Mutating a nanobody against a Brachybacterium phage protein

The nanobody covers a mostly helical surface of its target, a phage protein from Brachybacterium. An acidic stretch lies on one side of this surface, and nonpolar side chains from neighboring helices lie on the other.

Target sequence: MSKKNNRKRYRLEEVRPAYEEAVGTEGGTVEFEGKNEKVYTFPHPLFMNDEQQEAMDDASSKYEICEVLLGDQYEEFVADGNSLDDLGMLFGVISRESQEKAQKVRLTRH

Starting nanobody: QVQLVESGGGLVQPGGSLRLSCAASRSLFGINRVGWYRQAPGKERESVASHILPIIRRYADSVKGRFTISRDNAKNTVYLQMNSLKPEDTAVYYCTTLEVSGLERSWGQGTQVTVSS

In silico complex, binder last:
């Protein structure tokens, strides 16, 4: 009795790039424009690293959460009069859209 | 804006198990981050476990391998399964959520867990 095993398999190295392409992130960040045409970034909700996730877990207030998201950009962002509520709305939209797009990711079996 | 109610705490012997539940007043779908914190008398509140959509689970080093966080979206409930409990696990345990669309964090009232002979 002889059967050849022709099982196809996925390649782990293809997983992250497929998600990055599906949600449209470059380098795991989101760029956005604030006041005075200044560009800021925050970590994409699906691609935060362990340190960022820990910082989010430790943040209690909206201010602390925004400090985690913006890092050293926070002071300039606030000083220019940008809204933390607007940042929260943007983060929420990106998170929801990305979750929907991530559900549609398909991987190739080889 | 989400109301959270913890339950399942109690007195248990070392080596025992408990399952904590956290009932949410509305759907957990779309709530990016849920978690469990604990606070022992005279200590700061510390993160114990978190579940971050879509699939990330994080645990404090002191509980890795013993505690498991999960969510059941159909029941709007977050769980913390606690096995191999130690006296050091004695604390008030709090459920928390972070709602992404407004960066709003909510907390429950807490449930007492006491591990003692």
């Amino acid at each position: 009795m002889s059967k050849k095993n022709n099982r196809k398999r996925y390649r782990l190295e293809e997983v992250r790039p497929a998600y990055e392409e599906a949600v449209g992130t470059e380098g795991g960040t989101v760029e956005f424009e604030g006041k005075n045409e200044k560009v800021y970034t925050f970590p994409h909700p699906l691609f935060m690293n362990d340190e960022q996730q820990e910082a989010m877990d430790d943040a209690s207030s909206k201010y602390e959460i925004c400090e985690v998201l913006l890092g050293d950009q926070y002071e300039e962002f606030v000083a220019d009069g940008n809204s933390l509520d607007d940042l929260g709305m943007l983060f929420g939209v990106i998170s929801r859209e990305s979750q929907e797009k991530a559900q549609k990711v398909r991987l190739t079996r080889h | 804006q989400v109301q959270l109610v913890e339950s399942g705490g109690g007195l248990v012997q070392p080596g025992g198990s408990l399952r904590l539940s956290c009932a949410a007043s509305r759907s957990l779908f779309g709530i990016n981050r849920v978690g469990w914190y604990r606070q022992a008398p005279g200590k700061e509140r510390e993160s114990v476990a978190s579940h971050i959509l879509p699939i990330i689970r994080r645990y404090a080093d002191s509980v890795k391998g013993r505690f498991t966080i999960s969510r059941d979206n159909a029941k709007n409930t977050v769980y913390l399964q606690m096995n191999s409990l130690k006296p050091e696990d004695t604390a008030v345990y709090y459920c928390t959520t972070l709602e992404v669309s407004g960066l709003e964090r909510s907390w429950g009232q807490g449930t007492q867990v006491t591990v003692s002979s």

All structures and changes in binding described here are computed predictions, untested by experiment. Residues are numbered sequentially along each chain, without an antibody numbering scheme. Each step mutates the template, the best design so far, and is compared with it. Mutations always refer to the nanobody.

The first step, G30L in CDR1, is expected to give a weaker binder. Gly30 makes no steady contact, whereas leucine lies against target Arg96, and the nanobody's Arg58 stops packing against target Glu54. The new contact may not repay the loss of glycine's backbone freedom.

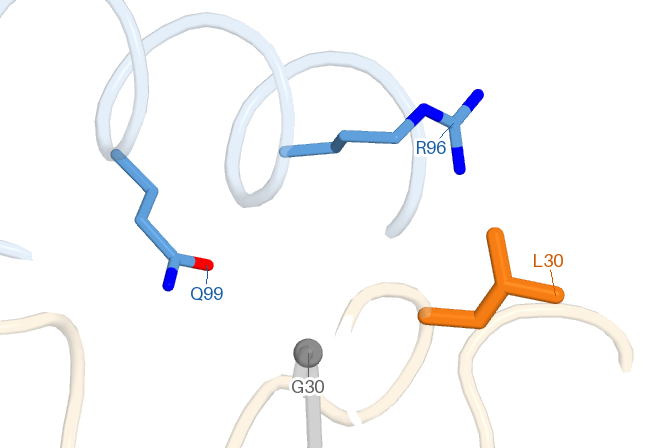
G30L near target Arg96 and Gln99, with the old side chain in gray, the new in orange and target residues in blue. Throughout, dashed lines are the polar contacts of just the one model drawn; some don't hold up in repeat predictions, and the text doesn't count them.

The triple mutant P54N/R58E/S101Y is also predicted to bind more weakly, and it cannot be placed reliably on the target. In the template, Pro54 and Ser101 only graze the surface, but Arg58 of CDR2 forms salt bridges with target Asp50 and Asp57. A glutamate would face like charges there, although the three effects cannot be separated.

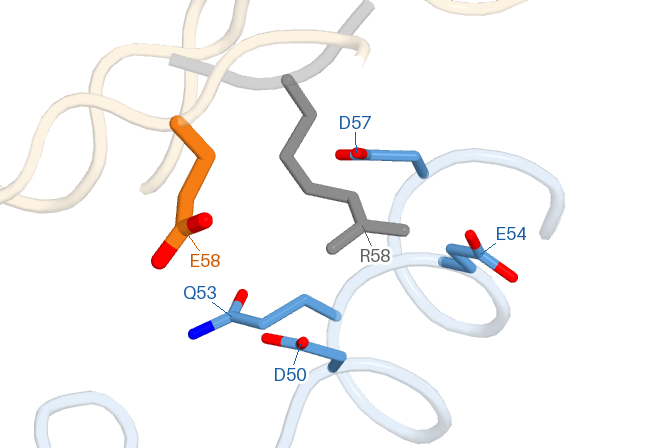
R58E beside target Asp50, Gln53, Glu54 and Asp57.

With R105S in CDR3, the expected binding is much weaker. Arg105 hydrogen bonds to the backbone of target Met56 and Ala59. Serine is probably too short to reach, and the model finds no dependable binding position.

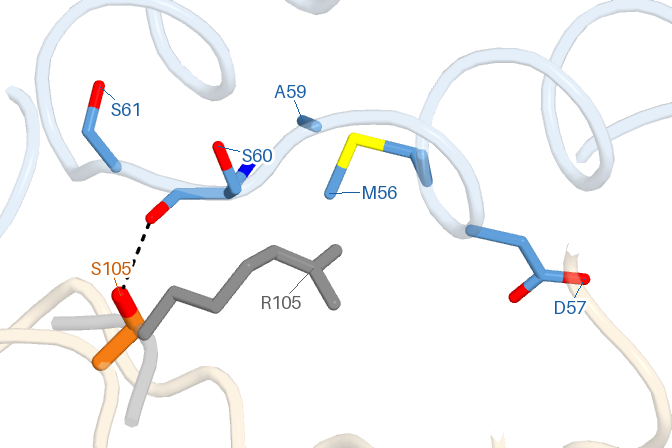
R105S near target Met56, Asp57 and Ala59.

R58L is likewise expected to be a far weaker binder. Besides its salt bridges, Arg58 hydrogen bonds to the backbone of target Asp50 and rests against Gln53 and Glu54. Leucine offers neither charge nor a side-chain hydrogen bond, and the arrangement of the complex becomes uncertain.

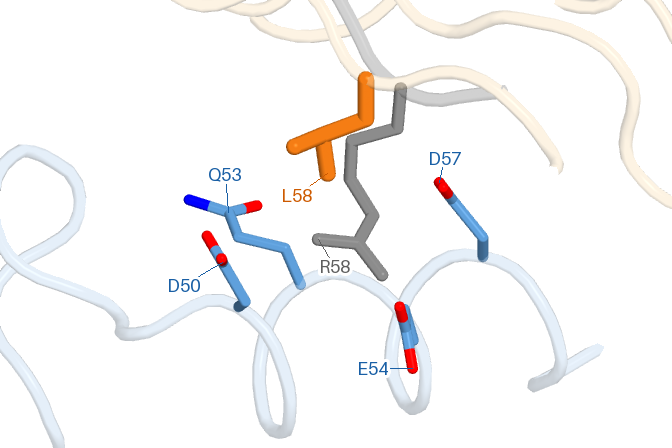
R58L facing target Asp50, Gln53, Glu54 and Asp57.

R33Y in CDR1 brings a large predicted loss of binding. Arg33 hydrogen bonds to both the side chain and backbone of target Gln53, lies against Met56 and pairs with Asp57. A rigid, neutral tyrosine presumably cannot reproduce this network, and no reliable complex emerges.

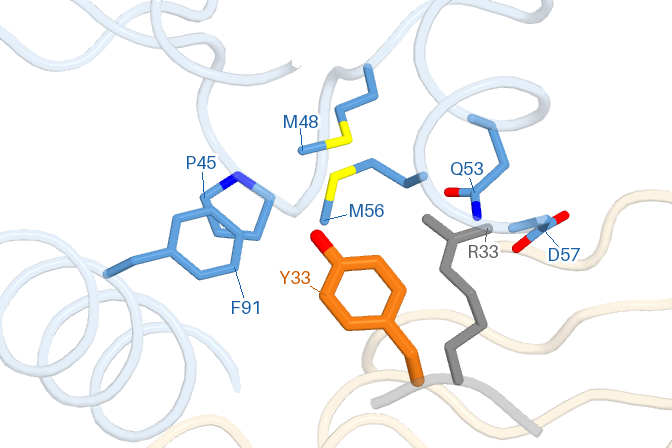
R33Y among target Gln53, Met56 and Asp57.

Combining G30D/R58E/L103H should, by prediction, give a much weaker binder. The variant again reverses the charge at position 58, and it puts a polar ring where Leu103 of CDR3 meets target Ile65, Gly88 and Phe91. Its placement is unresolved, and no single mutation can be blamed.

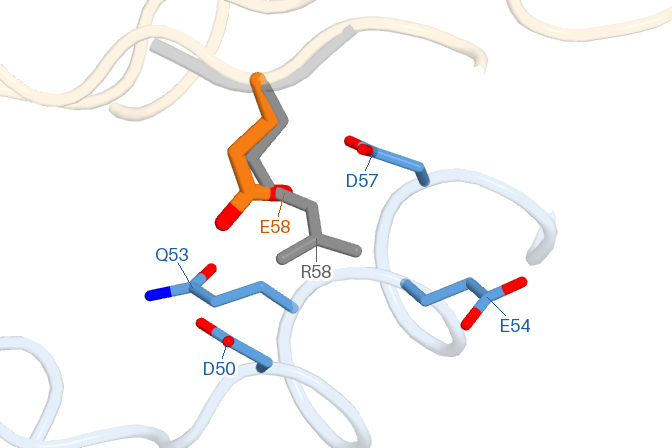
R58E near target Asp50, Glu54 and Asp57, with the variant superimposed on the template's pose.

R58I is expected to be far weaker too. Like leucine, isoleucine cannot replace the salt bridges to target Asp50 and Asp57, and it yields no trustworthy complex. Together the two results suggest that nonpolar bulk is a poor substitute for charge here.

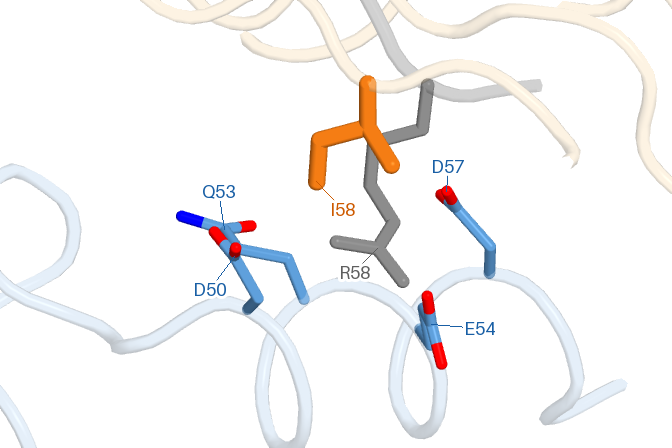
R58I beside target Asp50, Gln53, Glu54 and Asp57.

V100M in CDR3 is expected to be a stronger binder. Valine touches target Phe91 and Ser95, while the longer, flexible methionine keeps Phe91 and reaches Met56 and Ile65, apparently filling the nonpolar patch better. The nanobody's Leu98 also gains target Met56, and its Leu103 gains Cys66 and Leu84, although Arg58 loses its hydrogen bond to the target backbone. This variant becomes the template.

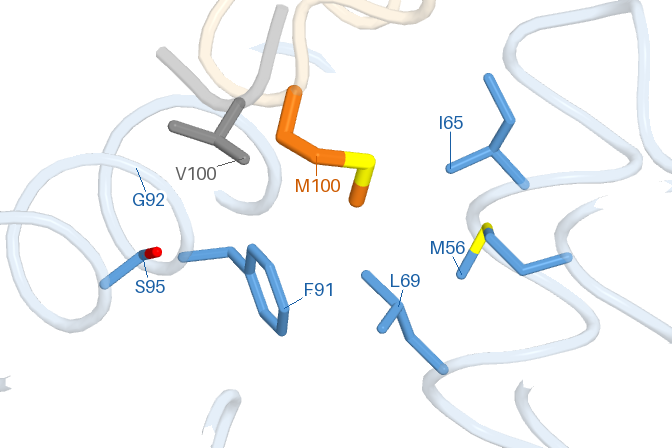
V100M among target Met56, Ile65, Phe91 and Ser95.

Adding N32Y in CDR1 strengthens predicted binding again. Asparagine only brushes target Ser95, whereas tyrosine settles against Phe91, plausibly extending the same nonpolar cluster. In CDR2, Leu53 and Pro54 gain contacts with target Ser95 and Pro45 respectively, while Arg58 gives up its salt bridge to target Asp57. Tyr32 is carried forward with Met100.

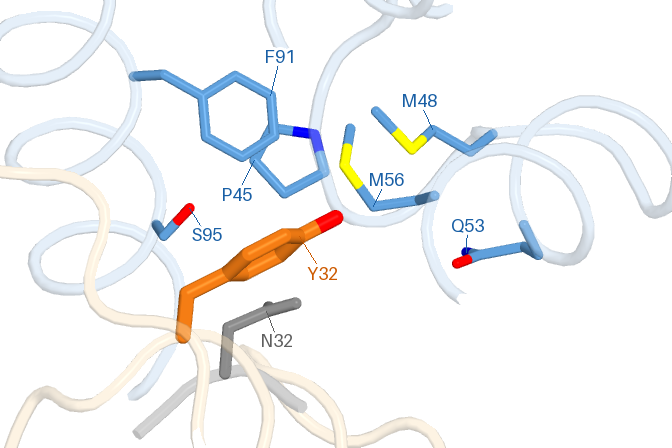
N32Y near target Met56, Phe91 and Ser95.

The CDR2 mutation I56N is expected to make a much weaker binder. Ile56 rests on target Leu46, but asparagine leaves it and only skims Gln53. The neighboring Leu53 and Pro54 lose target contacts too. Arg58 recovers its bridge to target Asp57, yet this seems not to offset the loosened packing of the loop.

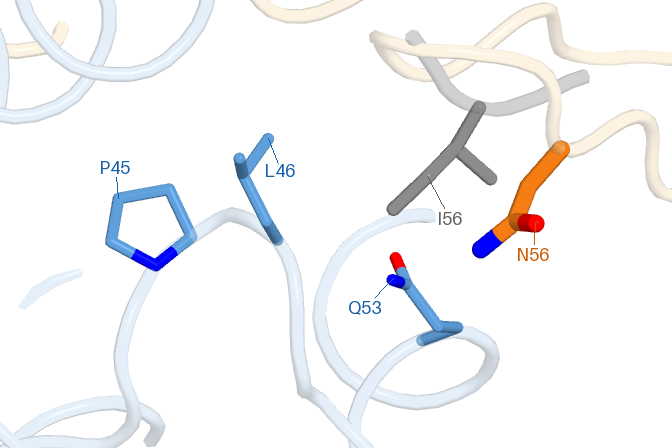
I56N near target Pro45, Leu46 and Gln53.

For L28I/S101V/L103Y, the prediction is a stronger binder. Position 28 makes no steady contact before or after. Val101 lies against target Met89, which serine hardly reached. Tyr103 keeps leucine's contacts with target Lys62, Ile65, Cys66, Leu84 and Gly88 and adds hydrogen bonds to the backbone of the last two. Arg58 also gains a salt bridge to target Glu54. This step alone cannot apportion the credit, and all three mutations enter the template.

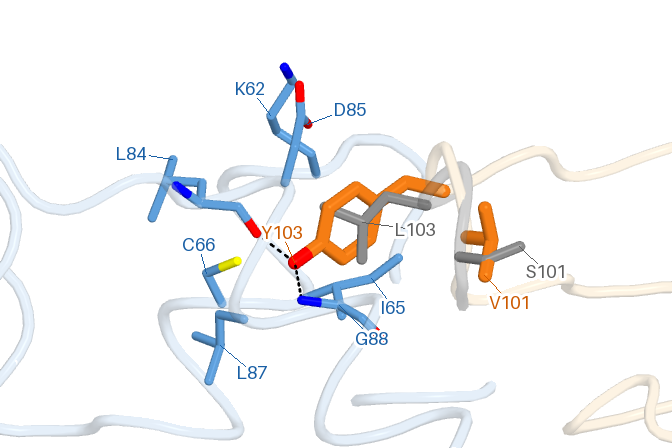
L103Y and S101V, with target Lys62, Ile65, Cys66, Leu84 and Gly88.

I55P/L98S/Y103Q is expected to bind far more weakly. It replaces three packing residues: Ile55 against target Tyr19, Leu46 and Ala102, Leu98 against target Ile65, and Tyr103 in its pocket. The combined loss of nonpolar surface may explain why no convincing complex forms in the model.

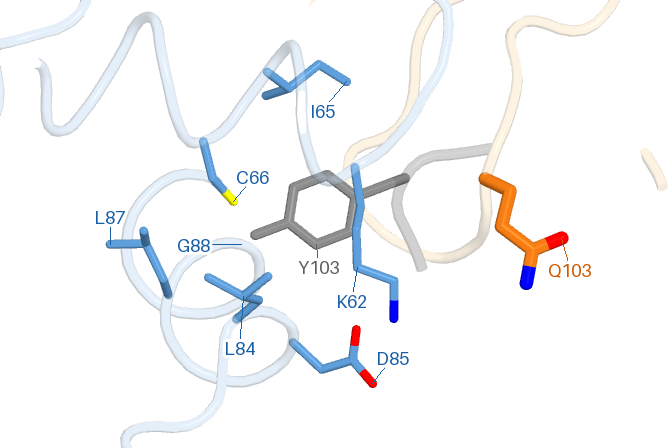
Y103Q near target Ile65, Cys66, Leu84 and Gly88, with the variant superimposed on the template's pose.

G30S causes a large drop in predicted binding. Glycine and serine both merely graze target Arg96, so their own contacts do not explain it. However, the nanobody's Leu53 loses target Arg96, and its Pro54 loses Pro45 and Ser98. As with G30L, a side chain here may disturb the shape of the loops.

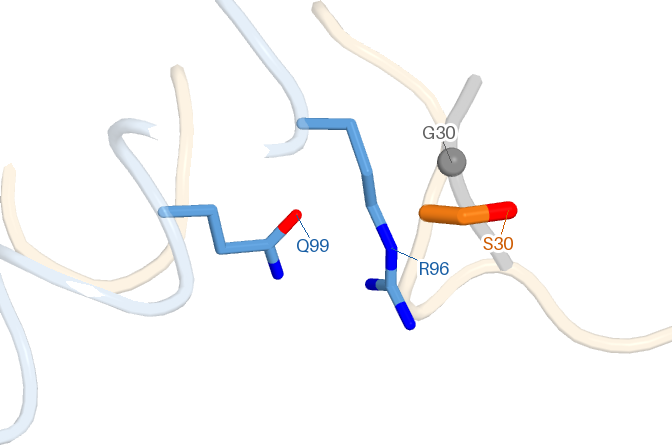
G30S near target Arg96 and Gln99.

A much weaker binder is also expected from G30S/P54F/Y103W. Ser30 has no steady contact. Pro54 fits against target Pro45, Leu46, Ser98 and Gln99, whereas phenylalanine retains only a light touch on Gln99. Trp103 packs widely, reaching target Leu69, Leu87 and Phe91, but lacks tyrosine's hydrogen bonds. Since G30S is unfavorable by itself, the costs of the other two mutations remain unknown.

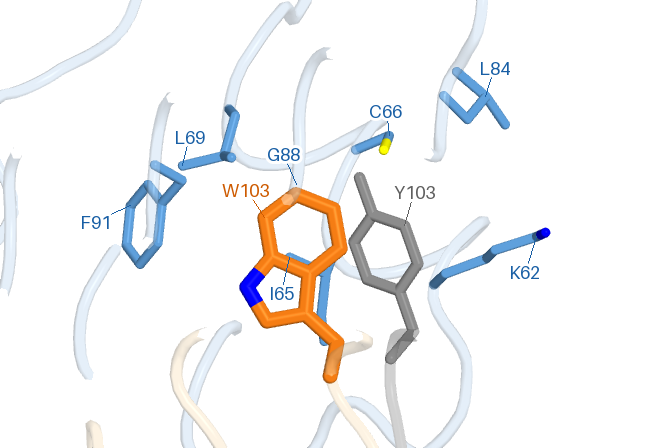
Y103W among target Ile65, Cys66, Leu69, Leu84, Gly88 and Phe91.

R33S/I55V/R58E lowers predicted binding sharply. It removes the Arg33 network around target Gln53 and Asp57, shortens the side chain that meets target Tyr19, Leu46 and Ala102, and puts a negative charge opposite target Asp50 and Glu54. The variant has no well-defined position on the target. The lost arginines are likely causes, so little can be concluded about valine.

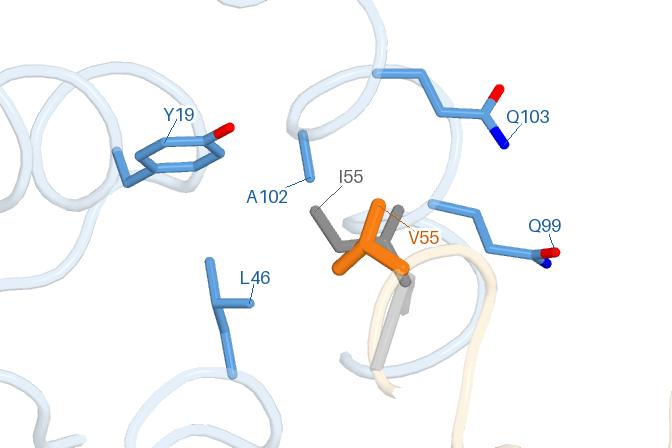
I55V near target Tyr19, Leu46 and Ala102, with the variant superimposed on the template's pose.

E99D in CDR3 is expected to bind about as well as the template, which is retained. Neither acidic side chain makes steady contact with the target. The nanobody's Val101 slips off target Met89 without evident cost, suggesting that this contact matters little.

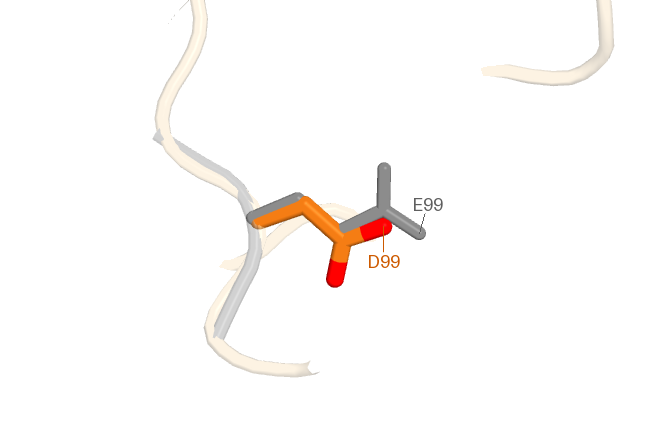
E99D, with no target residue close enough to be drawn.

The reversion Y103L is predicted to be a far weaker binder. Leucine touches target Ile65, Gly88 and Phe91, but loses Lys62, Cys66, Leu84 and both backbone hydrogen bonds. The nanobody's Tyr32, Leu53 and Pro54 each lose a contact as well. Because Ile28 and Val101 are still present, this comparison isolates the value of Tyr103, which probably comes from pairing a packing ring with a hydroxyl group.

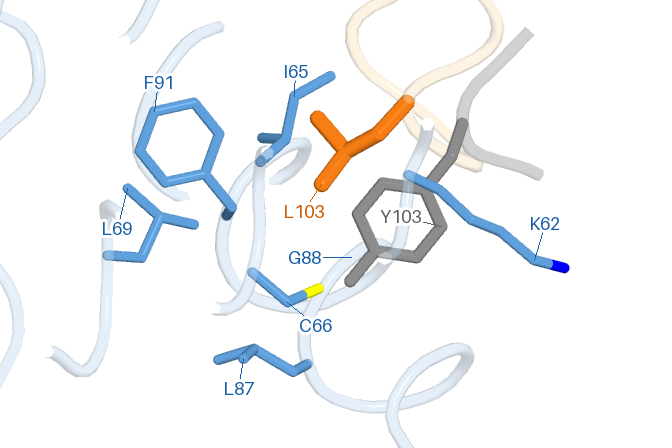
Y103L among target Lys62, Ile65, Cys66, Gly88 and Phe91.

L98I in CDR3 is expected to weaken binding greatly. Leu98 rests against target Ile65, and its isomer gives no dependable complex. That contact hardly explains so large an effect, though branching nearer the backbone may strain the loop or crowd its neighbors.

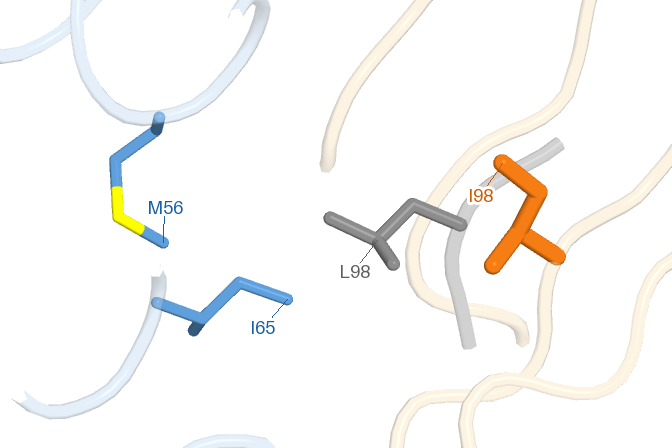
L98I near target Met56 and Ile65.

The best design overall carries L28I/N32Y/V100M/S101V/L103Y. It is expected to be a much stronger binder than the starting nanobody, and its interface is modelled with confidence.

Final nanobody: QVQLVESGGGLVQPGGSLRLSCAASRSIFGIYRVGWYRQAPGKERESVASHILPIIRRYADSVKGRFTISRDNAKNTVYLQMNSLKPEDTAVYYCTTLEMVGYERSWGQGTQVTVSS

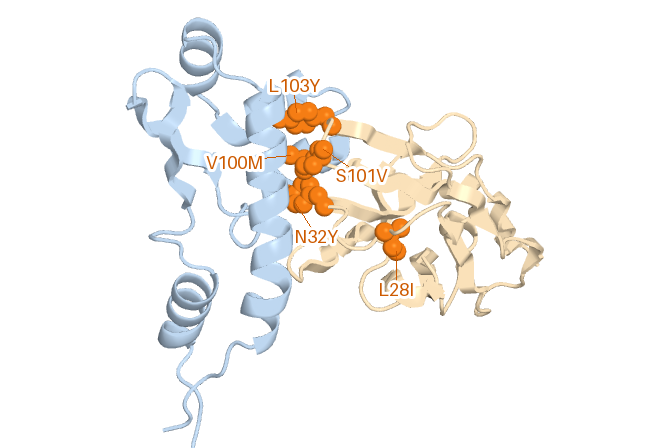
The final complex, with the target in pale blue, the nanobody in pale orange and side chains that differ from the start as orange spheres.

Along the target's acidic stretch, the predictions favor long, positively charged hydrogen bond donors: nanobody Arg33 for target Gln53 and Asp57, Arg58 for Asp50 and Glu54, and Arg105 for the backbone of Met56, Asp57 and Ala59. On the nonpolar patch around target Met56, Ile65 and Phe91, they favor the nanobody's aromatic Tyr32, flexible Met100 and Leu98. Its Tyr103 supplies both packing and hydrogen bonds at target Leu84 and Gly88. Around target Leu46, the preferred design keeps a nonpolar CDR2 with Pro54, Ile55 and Ile56, of which only Ile56 is tested alone.

The predictions argue against replacing the three arginines, adding a side chain at Gly30, making position 56 polar, returning position 103 to leucine, or treating isoleucine as equivalent to Leu98.